User: The target is a thioredoxin-like protein from Strongyloides.

Target sequence: MLPHLQNGWQVDQAILSEEDRVVVIRFGHDWDTQCMKMDETLFKIANKIKNFAVIYLVDITQVPCFNVMYELYDPVTVMFFFRNKHIMVDLGTGNNNKINWPIENGQELIDIIETVYRGARKGRGLVVSPKDYSTKYKY

Starting minibinder: PERRRREREIEQKVAFDMARLVYALKRYRENPGTDEDPFDRRLIVEILRQLLEYRPGDEILRRLLEEFIRR

Modelled complex:
Amino acid sequence: MLPHLQNGWQVDQAILSEEDRVVVIRFGHDWDTQCMKMDETLFKIANKIKNFAVIYLVDITQVPCFNVMYELYDPVTVMFFFRNKHIMVDLGTGNNNKINWPIENGQELIDIIETVYRGARKGRGLVVSPKDYSTKYKY
Amino acid sequence: PERRRREREIEQKVAFDMARLVYALKRYRENPGTDEDPFDRRLIVEILRQLLEYRPGDEILRRLLEEFIRR
Repeated sequence: MLPHLQNGWQVDQAILSEEDRVVVIRFGHDWDTQCMKMDETLFKIANKIKNFAVIYLVDITQVPCFNVMYELYDPVTVMFFFRNKHIMVDLGTGNNNKINWPIENGQELIDIIETVYRGARKGRGLVVSPKDYSTKYKY
Repeated sequence: PERRRREREIEQKVAFDMARLVYALKRYRENPGTDEDPFDRRLIVEILRQLLEYRPGDEILRRLLEEFIRR
């Protein structure tokens, strides 16, 4: 079971407090089918990435204060933060701010998170995903 | 084309940081003097520093940062 953040203060503190790891936050609902698929992947990889990333779940109804600012209107949203900075990822989709679909391949998600970590440690606010997802969202 | 994409990305980061700042300031003002006060002040300071990296000449943000650094 991945840890839940229960209010906006906990979310802010989780993002601020990690000095050496990427903070991965899944916004959504545990009962949403897309969140369930993403959470399964996150759960499978959590131990493998624990040296450079930490994963939190946030229920967007229980913690609504970020919904407008992060545009949390999709069933599932995953965002990345490092040392209090939101880290953008060029996935080829045109939306660099978040992953808003379930990634079911654990190695793909590990590769993305590792890329975020390496780039963010160098002071980058934007990294390029090792895999291009543009073919999934060509419309 | 790369310059324009980078400028839009910076504008999005500024917009996110401004929204976080407004929310953090509101929370700070609603709960002054609590034991959690140092964490909210630290968050506000870090957001202001990030904003000033993109807008180094913003006098309002700079004055606000000075107020929070001065304890």

Expert: The structures and binding effects discussed here are all predictions from modelled interfaces, not measurements.

User: What does the replacement L43G do in the binder's second helix?

Expert: The starting design has no reliable placement on the target, so Leu43 has no known partners. The predicted effect is negative. The candidate cannot be placed either, though glycine may weaken the helix.

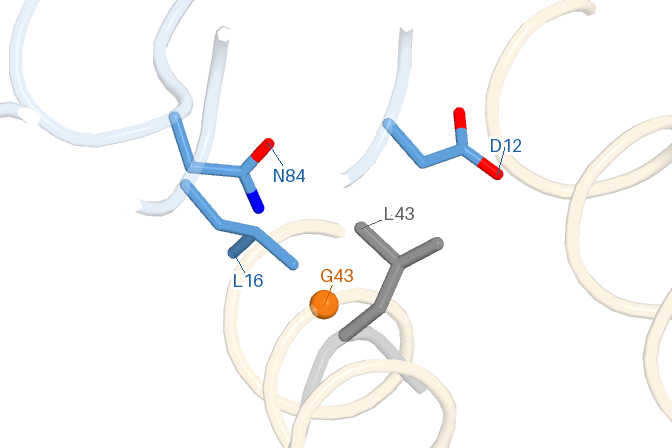
L43G near target Asp12, Leu16 and Asn84, with the old side chain in gray, the new one in orange and target residues in blue. Only one of the repeated predictions is pictured each time, with dashes for its possible hydrogen bonds; only those that persist from model to model count as bonds in the text.

User: What about Q50W, in the same helix?

Expert: Gln50 likewise has no contacts to go by. This candidate comes out behind in the prediction, and with its position still uncertain, the interface offers no explanation.

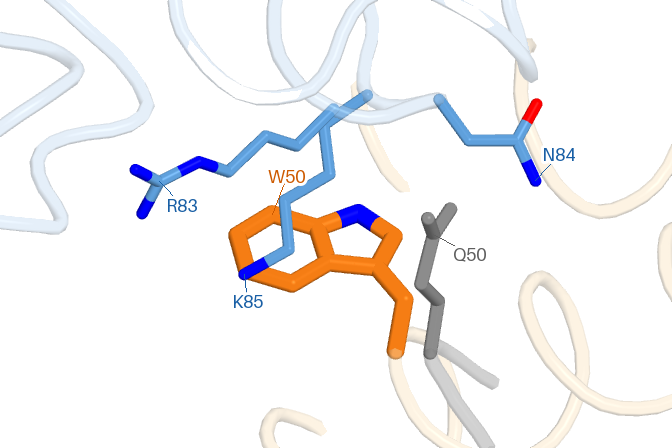
Q50W beside target Arg83, Asn84 and Lys85.

User: And reversing a charge with E53R?

Expert: What Glu53 touches from the second helix is unknown. Arginine is disfavored by the calculation, and no dependable binding mode emerges to show why.

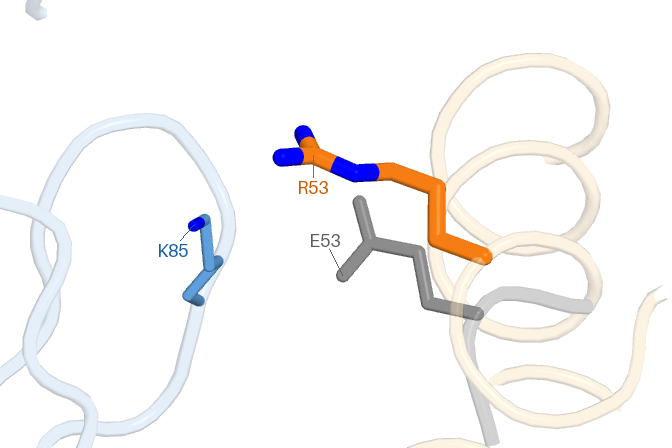
E53R near target Lys85.

User: How does E36V fare?

Expert: Glu36, early in the second helix, also lacks assignable partners. Valine is computed to be unfavorable. The docking remains unresolved, and the starting sequence stays the best design so far.

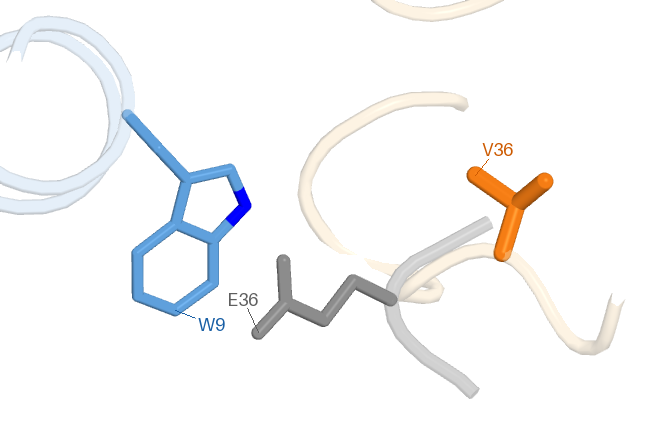
E36V near target Trp9.

User: What happens with D17Q, in the first helix?

Expert: Asp17 has no established contacts. The predicted effect is strongly positive, and the replacement is carried forward. The binder now takes a definite position, with Gln17 hydrogen bonding to the backbone of target Asn84. Glutamine is longer than aspartate and can donate a hydrogen bond, which probably helps anchor the helix.

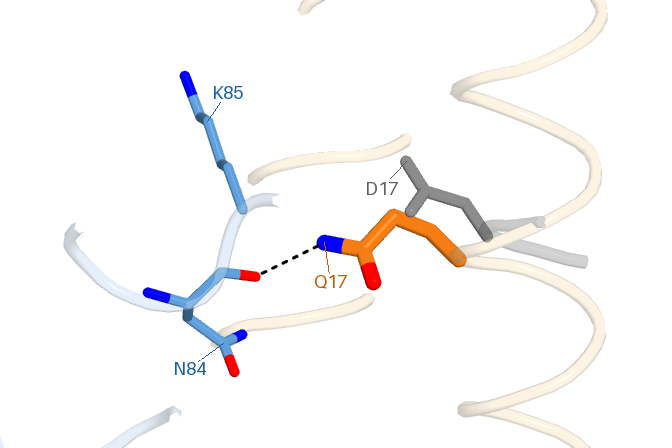
D17Q beside target Asn84 and Lys85.

User: What does K13S do on top of that?

Expert: Lys13, in the first helix, lies against target Met88 and Gly125. Serine comes out ahead in the prediction and is kept. It only grazes Met88, but binder Arg5 now meets target Leu126, while binder Glu9 rests on target Gly125 and hydrogen bonds to its backbone. Removing the long lysine may let these neighbors settle closer.

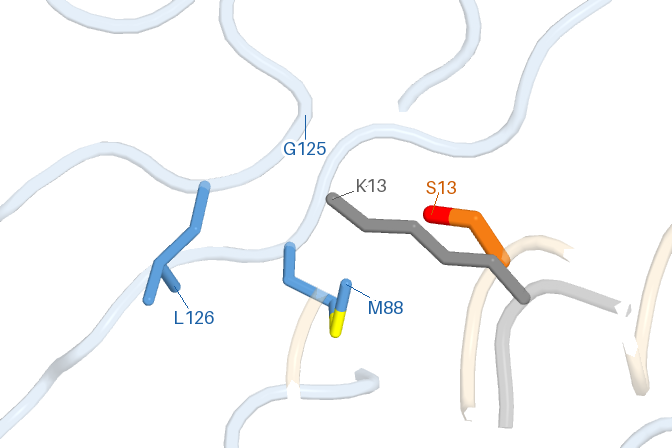
K13S with target Met88, Gly125 and Leu126.

User: How about F16A+A24V?

Expert: Both are in the first helix. Phe16 packs against target Tyr70, His86 and Asn97, whereas Ala24 has no consistent partner. The pair is strongly disfavored by the calculation, and the binder loses its defined position. Losing the ring is a plausible cause, but this candidate cannot separate the two replacements.

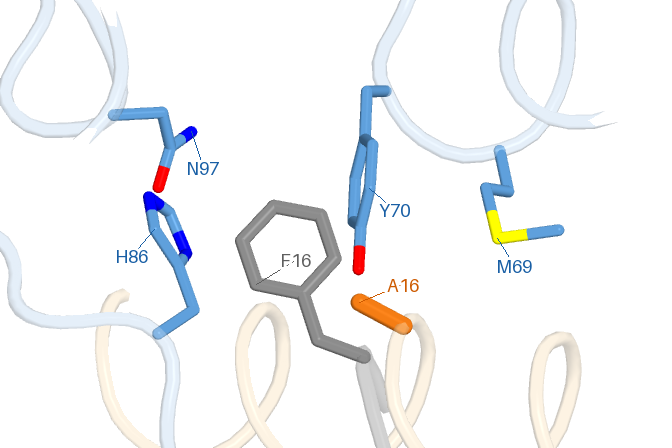
F16A among target Met69, Tyr70, His86 and Asn97.

User: And Q50N?

Expert: In the best design so far, Gln50 hydrogen bonds to the target's Arg83 backbone and to Asn84, and lies against Asn84 and Lys85. The predicted effect is negative. Asn50 keeps only the Lys85 contact, and binder Arg5 leaves target Leu126. The shorter side chain probably cannot bring its amide within bonding distance.

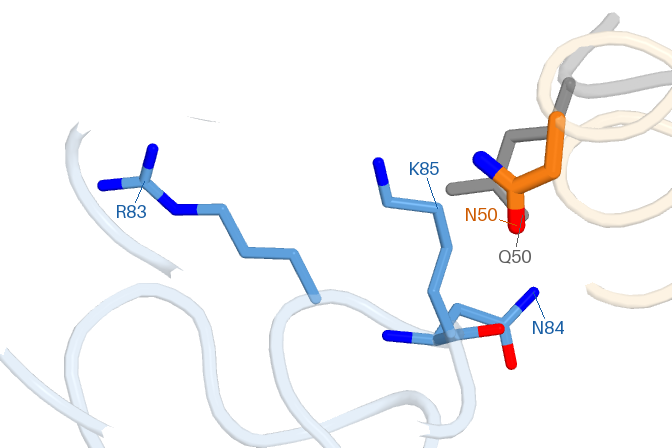
Q50N beside target Arg83, Asn84 and Lys85.

User: What does F16A do alone?

Expert: It again removes the ring that meets target Tyr70, His86 and Asn97, and the candidate comes out far behind in the prediction. Ala16 reaches only Tyr70. Binder Glu9 trades target Gly125 for Asn96, binder Gln12 gains a hydrogen bond to target Asn97, and binder Arg5 loses target Leu126. The new polar contacts apparently cannot make up for the ring's packing.

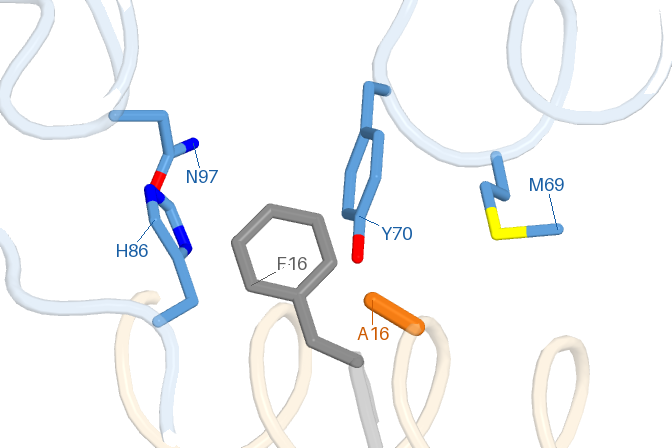
F16A with target Met69, Tyr70, His86 and Asn97.

User: What about Q12L+Q50N?

Expert: Gln12, in the first helix, touches target Met88 and Asn97, and Gln50 holds the target loop from Arg83 to Lys85. The combination is computed to be very unfavorable. Leu12 retains only Met88, Asn50 only Lys85, and binder Arg5 again loses target Leu126. Since Q50N alone costs less, leucine probably adds a penalty, perhaps by suiting polar Asn97 poorly.

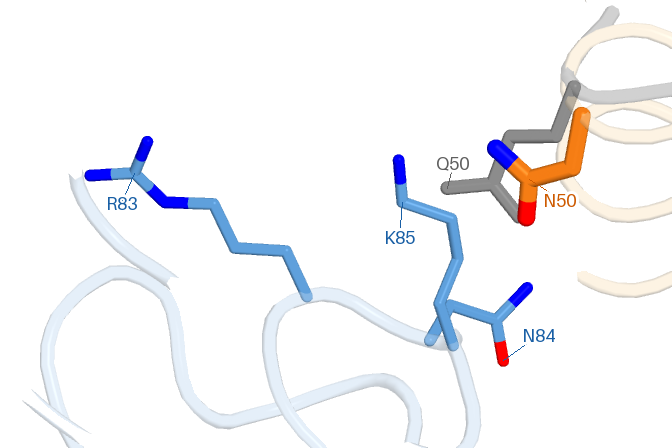
Q50N near target Arg83, Asn84 and Lys85.

User: How does Q17R+E46F fare?

Expert: Gln17 bonds to the backbone of target Asn84, and Glu46, in the second helix, rests against target Leu16 and Asn84. The predicted effect is strongly negative, with no reliable placement left. Two bulkier side chains may crowd the area around Asn84, though neither can be blamed individually.

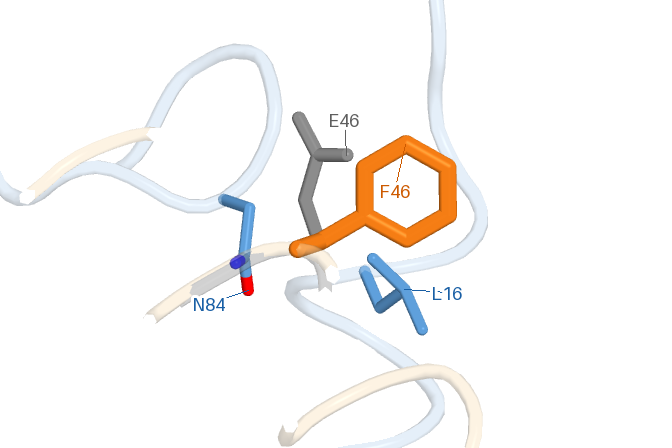
E46F, laid onto the earlier design's pose, near target Leu16 and Asn84.

User: And F39E?

Expert: Phe39, in the second helix, covers target Trp9, Gln13 and Leu16. Glutamate is heavily disfavored by the calculation, and the binding mode becomes uncertain. A charged group is probably costly to bury against tryptophan and leucine.

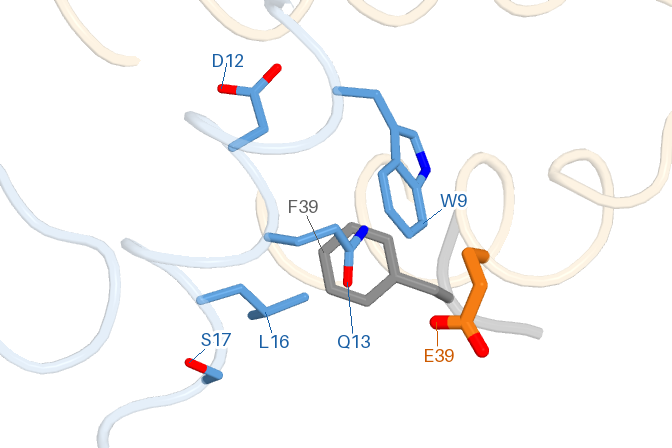
F39E with target Trp9, Asp12, Gln13, Leu16 and Ser17.

User: What happens with E9I+I47K?

Expert: Glu9, in the first helix, contacts target Met88, Gly125 and Leu126, hydrogen bonding to the backbone of the latter two. Ile47, in the second, just brushes target Asn84. This candidate falls far behind in the prediction and has no settled position. Isoleucine's side chain cannot form those hydrogen bonds, but the new lysine may also contribute.

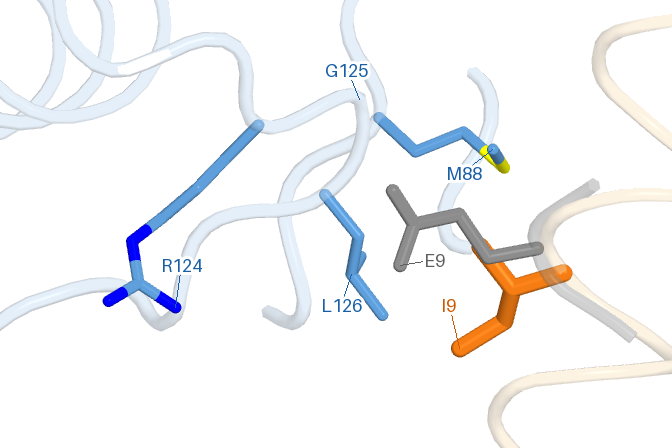
E9I, laid onto the earlier design's pose, near target Met88, Arg124, Gly125 and Leu126.

User: What does D40E do?

Expert: Asp40, in the second helix, scarcely reaches target Trp9. Glutamate is favored by the calculation and joins the best design so far. Glu40 packs against Trp9, so the extra methylene likely supplies useful reach without altering the charge.

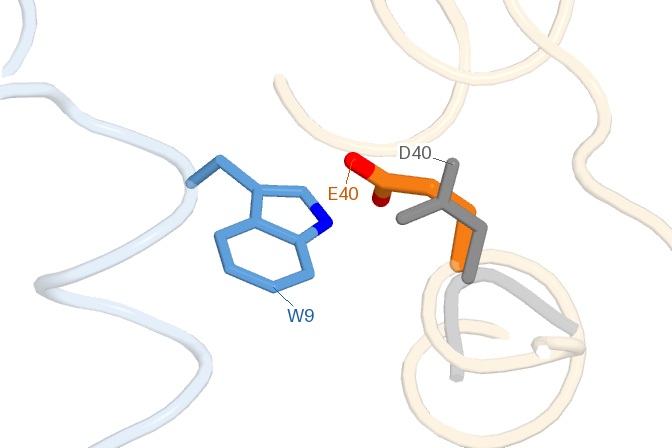
D40E beside target Trp9.

User: How about Y23F+R27F?

Expert: Both sit in the first helix. Tyr23 touches target Gly8, Cys65 and Phe66, while Arg27 lies on target Trp9 and forms a salt bridge with target Asp12. The pair is computed to be highly unfavorable, and the binder can no longer be placed with confidence. Losing the salt bridge is a plausible reason, although the tyrosine hydroxyl disappears too.

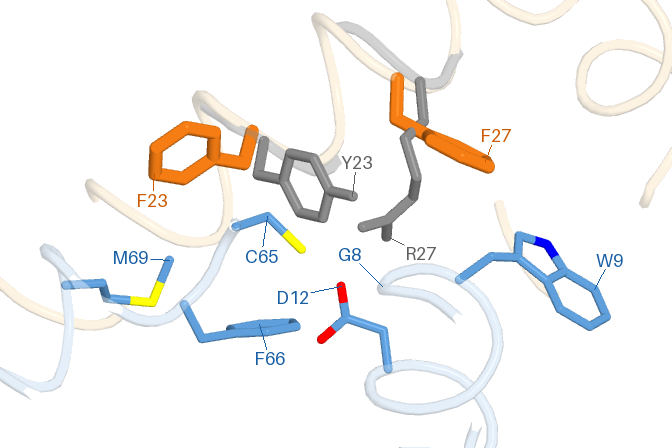
Y23F+R27F, laid onto the earlier design's pose, near target Gly8, Trp9, Asp12, Cys65, Phe66 and Met69.

User: And A19P?

Expert: Ala19 rests on target Met69 from within the first helix. The predicted effect is large and negative. Pro19 still touches Met69, but other contacts shift. Binder Phe16 gains target Met79, binder Arg20 swaps target Met69 for Ile15, and binder Phe39 and Glu46 lose target Asp12 and Asn84, respectively. Proline lacks the backbone hydrogen a helix needs, so it probably distorts the binding face.

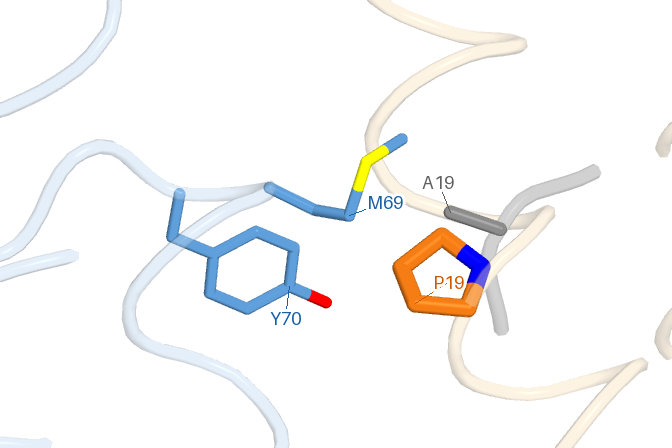
A19P beside target Met69 and Tyr70.

User: What about Y23H+F39L?

Expert: Tyr23 contacts target Gly8, Cys65 and Phe66, and Phe39 now spans target Trp9, Asp12, Gln13 and Leu16. The pair comes out ahead in the prediction, and both are kept. His23 meets target Cys65 and Met69. Leu39 stays on Trp9 and hydrogen bonds through its own backbone to Gln13, while binder Glu40 loses its Trp9 contact. The smaller side chains may fit more comfortably, but their separate effects are unknown.

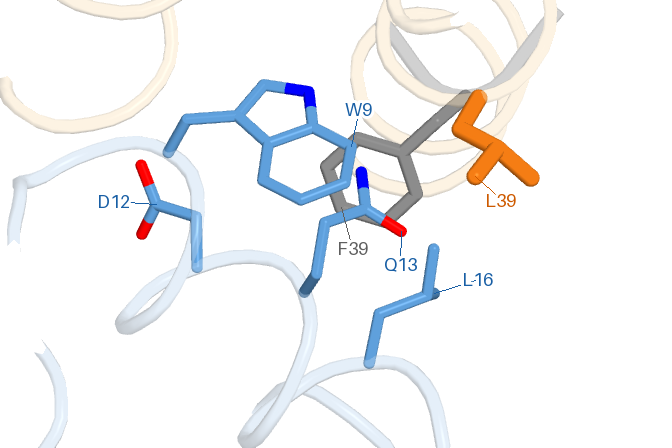
F39L with target Trp9, Asp12, Gln13 and Leu16.

User: Which design is best overall?

Expert: The one carrying K13S+D17Q+Y23H+F39L+D40E comes out far ahead of the start in the prediction and has a confidently modelled interface.

Its sequence is: PERRRREREIEQSVAFQMARLVHALKRYRENPGTDEDPLERRLIVEILRQLLEYRPGDEILRRLLEEFIRR

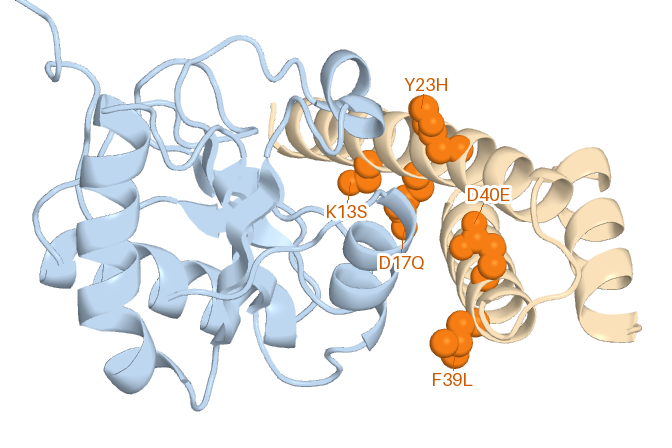
The final complex, with the target in pale blue, the binder in pale orange and side chains that differ from the start as orange spheres.

User: What does this target want from a binder?

Expert: The predictions favor hydrophobic packing combined with polar side chains of sufficient reach. On the binder's first helix, that means a large ring at position 16, against target Met69, Tyr70, His86 and Asn97. Nearby, binder Glu9 bonds to the backbone of target Gly125 and Leu126, binder Gln12 meets target Met88 and Asn97, and a small serine is preferred to lysine at 13.

The target loop around Asn84 takes hydrogen bonds from binder Gln17, Arg20 and Gln50, with glutamine favored over the shorter residues compared at 17 and 50. Binder arginines meet the target's acids in the model: Arg5 pairs with Asp90, and Arg20 and Arg27 with Asp12.

The binder's second helix covers target Trp9 and Leu16 using Glu36, Leu39, Arg42, Leu43 and Glu46. The predictions favor a nonpolar residue at 39, with leucine coming out ahead when accompanied by His23.

They disfavor a negative charge at 39, removing the ring at 16, shortening Gln50, and helix breakers at 19 or 43. Hydrophobic replacements for binder Glu9, Gln12, Arg27 or Glu46 also look risky, though that evidence comes only from paired replacements.